A phenylalanine ends the chain of the target, a DUF4878 domain-containing protein from Janibacter, and joins hydrophobic helix faces and an acidic loop to form the site addressed here by a nanobody. All structures and outcomes below come from a computational model and, however plausible, remain untested by experiment.

Target sequence: MKKIATIIAASALTIGLAGCGGGNDAEKTVETFGQALKDKDFKTVCDTIDPELVKTIEAGSPDGQSCADAMKASEDELTGEIGEDDEINIVKSEIAEDEKTATVTVKNKDDKEQDIKLKKVEDSWKITF

Starting nanobody: QVQLQESGGGLVQAGGSLRLSCAASGRTYLIVEIGWFRQAPGTEREFVAAIKVGSGSTYYADSVKGRFTISIDKAKNTVYLQMNSLKPEDTAVYYCAAANILNIFGPYVYWGQGTQVTVSS

Residues are numbered sequentially along each chain, without an antibody numbering scheme. Each variant is made from, and compared with, the current lead, initially the starting nanobody.

## Variant 1: P107G

Pro107, in the binder's CDR3, rests against target Glu81. With P107G, predicted affinity increases, and the variant becomes the current lead. Gly107 has no stable partner, but binder Arg27 gains contacts with target Ala73, Ser74 and Asp76. A more flexible loop may let the nanobody settle differently.

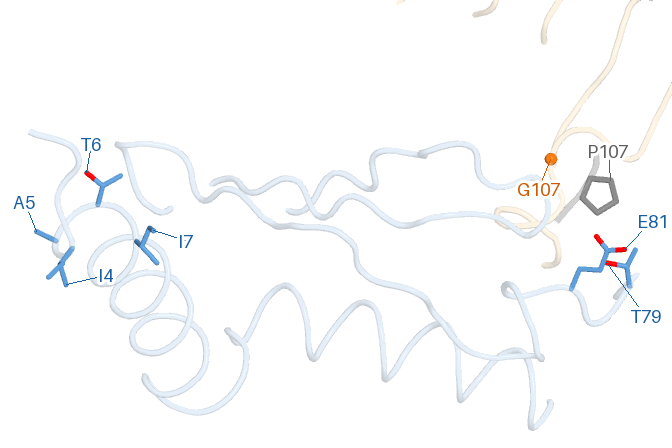
P107G near target Thr79 and Glu81, with the old side chain gray, the new residue orange and target residues blue. Dashes in these pictures mark polar contacts in a single prediction; the description keeps to bonds found in a majority of the models.

## Variant 2: N103R

Asn103 in CDR3 lies against target Leu78 and Thr79, hydrogen bonding to Thr79 and the backbones of Glu77 and Thr79. N103R is predicted to be damaging and is discarded. The binder shifts, and its arginine bonds to target Gln114 instead, probably because it cannot reproduce the short amide's geometry.

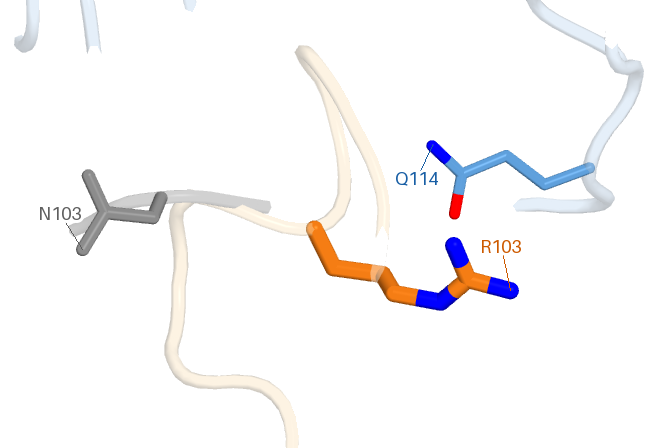
N103R beside target Gln114, with the old binder superposed on the new pose.

## Variant 3: N103V

N103V puts a small, branched hydrocarbon in place of the same amide, which bonds to target Glu77 and Thr79. Predicted affinity falls, so Asn103 stays. In a shifted pose, the valine touches target Glu81. Its side chain cannot form hydrogen bonds, which likely explains the loss.

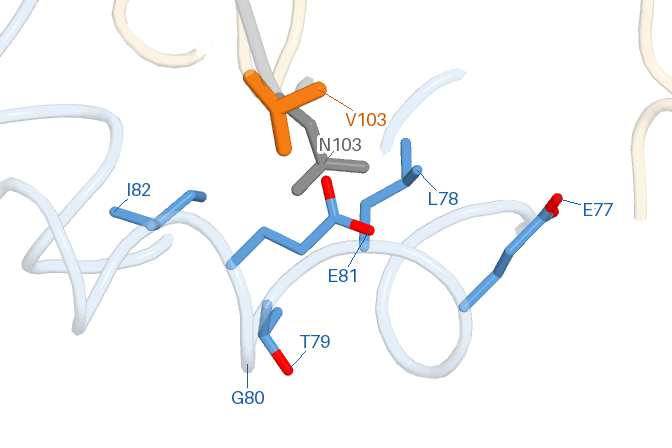
N103V beside the target segment from Glu77 to Ile82.

## Variant 4: G54L+I101V

Gly54 in CDR2 only grazes target Phe129, while Ile101 in CDR3 sits among target Phe33, Ile49, Met71 and Phe129. G54L+I101V is predicted to be advantageous, and both mutations are carried forward. Val101 keeps those hydrophobic partners, and Leu54 reaches target Glu52 and Leu53. The added packing is a plausible cause, although neither mutation is tested alone.

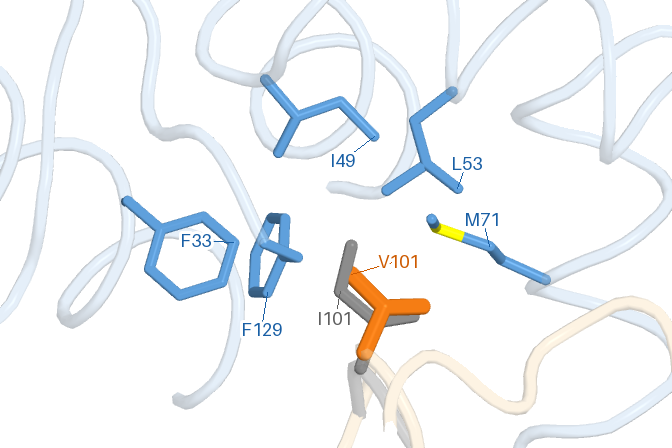
I101V among target Phe33, Ile49, Leu53, Met71 and Phe129.

## Variant 5: N100S+V101R

This pair alters CDR3 at Asn100, which brushes target Glu77, and Val101, which occupies the hydrophobic cluster around target Phe33. Predicted affinity falls sharply, and the current lead stands. No reliable pose emerges, so new contacts cannot be assigned. Burying a long, charged arginine is the likelier problem, but the serine may contribute.

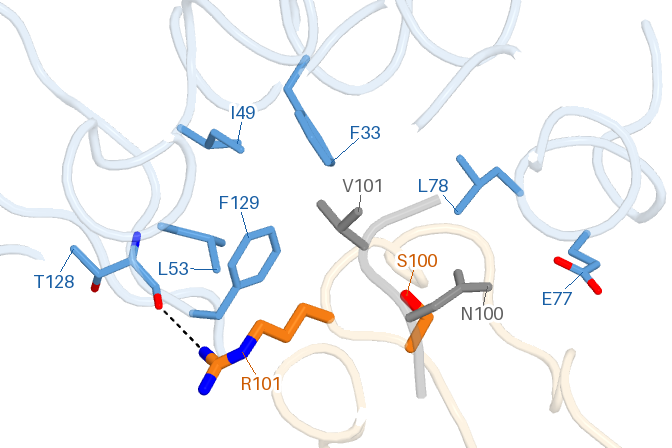
N100S+V101R with target Phe33, Ile49, Glu77 and Phe129.

## Variant 6: L30F+K52S

Leu30 in CDR1 contacts target Ile57, and Lys52 in CDR2 leans on target Phe129. Predicted affinity rises with L30F+K52S, which becomes the current lead. Phe30 spans target Ile57, Ala70, Met71 and Ser74, while Ser52 hardly reaches Phe129 and binder Ser55 gains a bond to that residue's backbone. The ring may bridge the helices better, though the smaller Ser52 could also help.

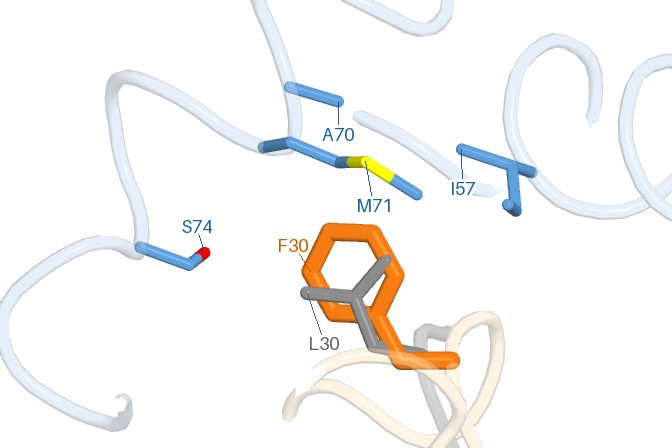
L30F against target Ile57, Ala70, Met71 and Ser74.

## Variant 7: S55G

S55G removes the CDR2 hydroxyl that bonds to the backbone of target Phe129. The mutation is predicted to be tolerated, without benefit, and is not adopted. Gly55 makes only marginal contact with Phe129, suggesting that the bond adds little.

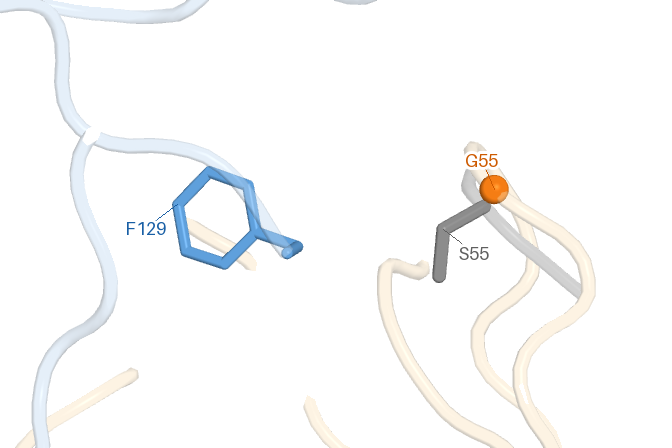
S55G next to target Phe129.

## Variant 8: S52N+Y108G

Ser52 in CDR2 and Tyr108 in CDR3 lightly touch target Phe129 and Lys3, respectively. S52N+Y108G is predicted to be severely damaging and is dropped. Asn52 skims target Thr128 and Phe129, and the Gly108 backbone bonds to target Glu81. The pose changes, separating binder Val101 from target Phe33. The slight original contacts do not explain so large a loss; the tyrosine may support the shape of CDR3.

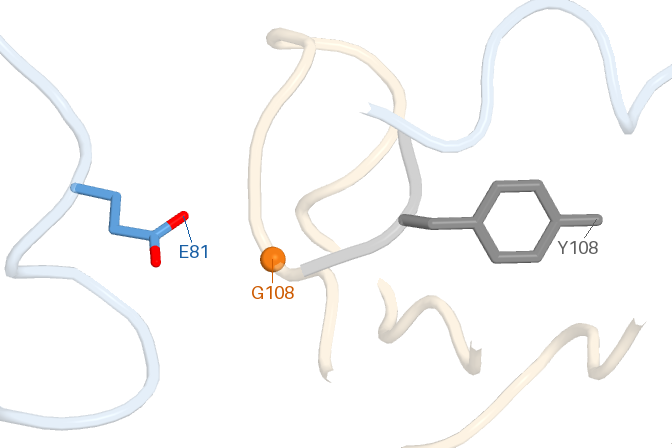
Y108G near target Glu81, with the old binder superposed on the new pose.

## Variant 9: R27Q+Y59F

Arg27 in CDR1 hydrogen bonds to target Ser74 and forms salt bridges with Asp76 and Glu77, while Tyr59 in CDR2 meets target Ile8. R27Q+Y59F leaves predicted affinity about the same, and the current lead is retained. Gln27 preserves the Ser74 bond, and Phe59 grazes target Lys117. The salt bridges appear dispensable, perhaps because water competes for these charges.

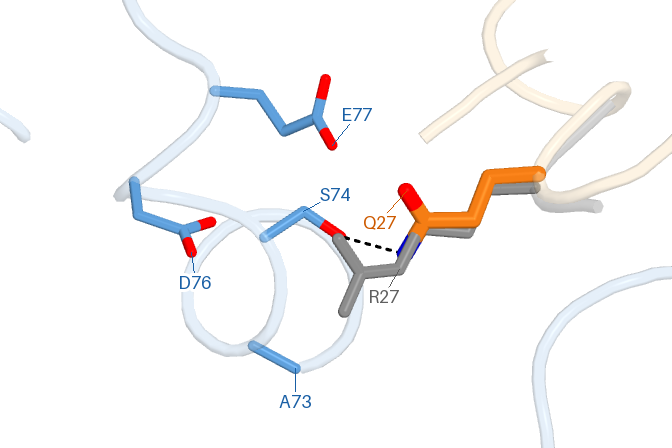
R27Q with target Ala73, Ser74, Asp76 and Glu77.

## Variant 10: Y29A+E33K

In CDR1, Tyr29 covers target Ile57, Gly60 and Ser61, and Glu33 just reaches target Thr6. Predicted affinity decreases with Y29A+E33K, which is set aside. The binder moves, leaving Ala29 with faint contacts and Lys33 with no consistent partner. Losing the aromatic surface is a reasonable explanation, but its effect cannot be separated from the charge reversal.

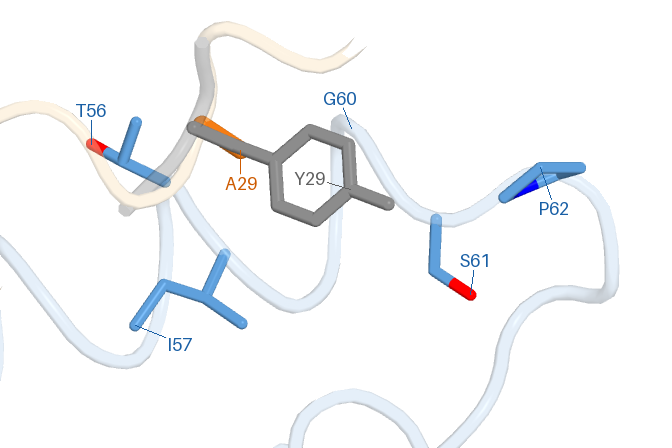
Y29A beside target Thr56, Ile57, Gly60, Ser61 and Pro62.

## Variant 11: Y110F

Tyr110 in CDR3 hydrogen bonds to target Glu77, and Y110F deletes its hydroxyl. Predicted affinity is essentially unchanged, and the tyrosine is kept. Phe110 scarcely contacts Glu77, so this bond also seems to contribute little.

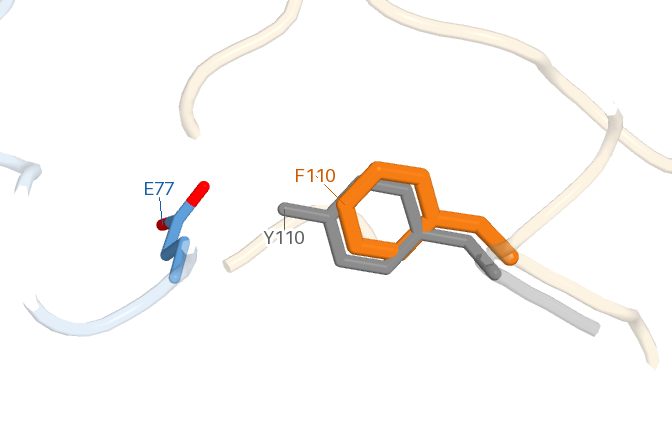
Y110F beside target Glu77.

## Variant 12: L54G+S55Y

In CDR2, Leu54 lies along target Asp50, Glu52 and Leu53, and Ser55 bonds to the backbone of target Phe129. With L54G+S55Y, predicted affinity decreases steeply, and neither mutation is kept. Gly54 only brushes Phe129, while Tyr55 bonds to it backbone to backbone. The pose shifts, and binder Asn103 loses its bond to target Glu77. Removing the leucine's packing probably matters, although the bulky tyrosine may also displace the loop.

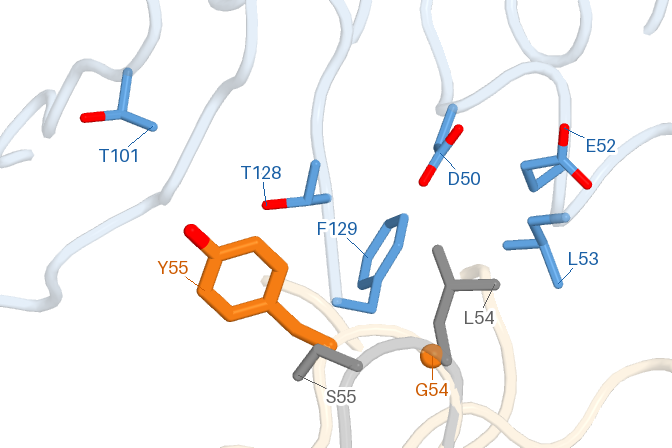
L54G+S55Y with target Asp50, Glu52, Leu53 and Phe129.

## Variant 13: V32A+N103D

Val32 in CDR1 touches target Leu53 and Phe129, while binder Asn103 bonds to target Glu77 and Thr79. V32A+N103D is predicted to be highly damaging and is rejected. In the altered pose, Ala32 retains only Phe129, and Asp103 has no lasting contact. Aspartate matches asparagine in size but cannot donate side-chain hydrogen bonds, and this acidic region may repel it. The smaller alanine could add to the loss.

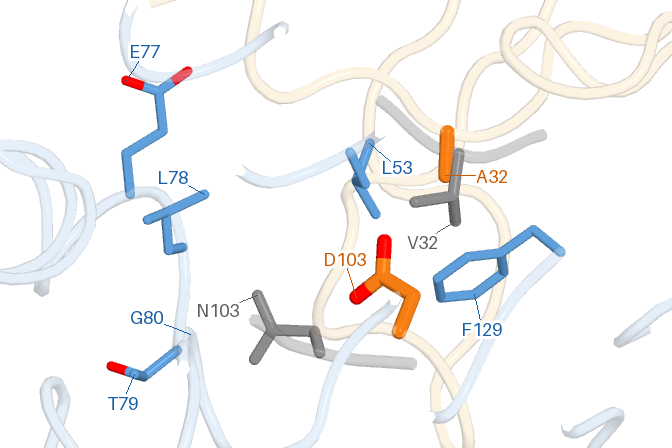
V32A+N103D with target Leu53, Glu77, Thr79 and Phe129.

## Variant 14: N103V

N103V now replaces the amide bonded to target Glu77 and Thr79 in a binder with remodelled CDR1 and CDR2 loops. Predicted affinity falls, leaving the current lead in place. Val103 contacts target Phe129 and bonds through its backbone to target Gln114, which apparently fails to compensate for the lost asparagine bonds.

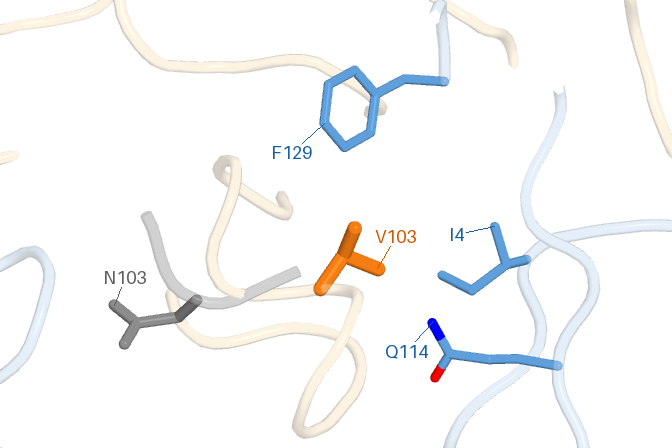
N103V with target Ile4, Gln114 and Phe129, the old binder superposed on the new pose.

## Variant 15: R27K+Y108H

Binder Arg27 engages target Ser74, Asp76 and Glu77, whereas binder Tyr108 merely skims target Lys3. R27K+Y108H is predicted to be damaging and is not retained. Lys27 keeps the Ser74 and Glu77 interactions, and His108 forms a backbone bond with target Leu78. As the pose shifts, binder Val101 leaves target Phe33 and binder Asn103 loses its Glu77 bond. Since glutamine appears acceptable at position 27, rearrangement of CDR3 by His108 is the more plausible cause.

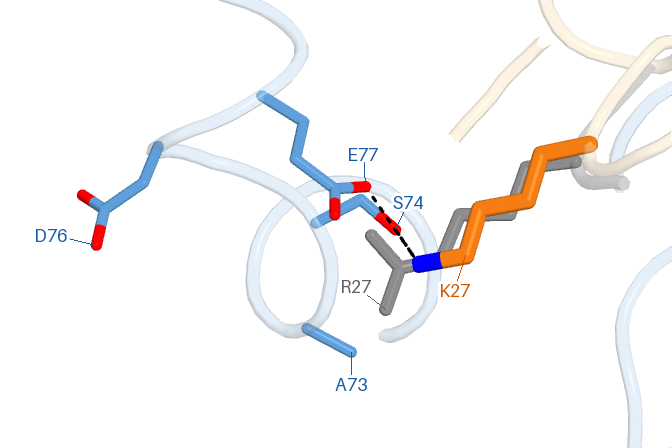
R27K with target Ala73, Ser74, Asp76 and Glu77.

## What the predictions favor

The best design is variant 6, carrying L30F+K52S+G54L+I101V+P107G. Its predicted affinity is far above that of the starting nanobody, and its interface is modelled with confidence.

Final nanobody: QVQLQESGGGLVQAGGSLRLSCAASGRTYFIVEIGWFRQAPGTEREFVAAISVLSGSTYYADSVKGRFTISIDKAKNTVYLQMNSLKPEDTAVYYCAAANVLNIFGGYVYWGQGTQVTVSS

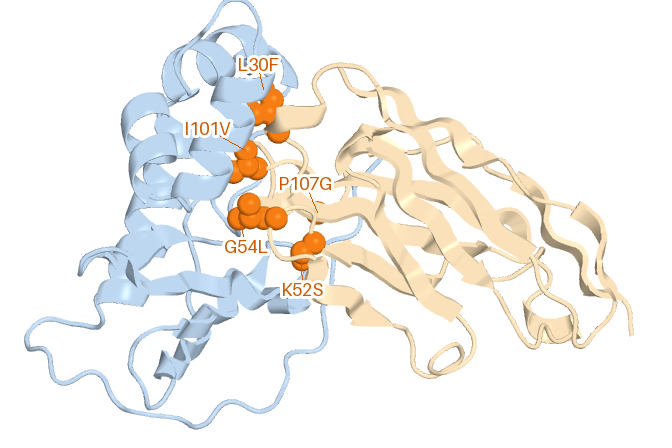
The final complex, with the target pale blue, the binder pale orange and side chains that differ from the start as orange spheres.

The predictions favor a hydrophobic CDR3 with one precise polar anchor. Binder position 101 suits valine or isoleucine against target Phe33, Ile49 and Phe129. Binder Leu102, Ile104 and Phe105 extend this core, though none is mutated here. The anchor is Asn103, whose neutral amide grips the target from Glu77 to Thr79 and outperforms both arginine and valine.

Around this core, the favored binder covers the target helices with aromatic residues at positions 29 and 30, valine at 32 and leucine at 54, and has glycine in place of proline at 107. Polar contacts from binder positions 27, 55 and 110 appear less important. The clearest change to avoid is replacing Asn103. Paired mutations also argue, less directly, against placing a charge at 101, trimming the side chains at 29, 32 or 54, and replacing Tyr108.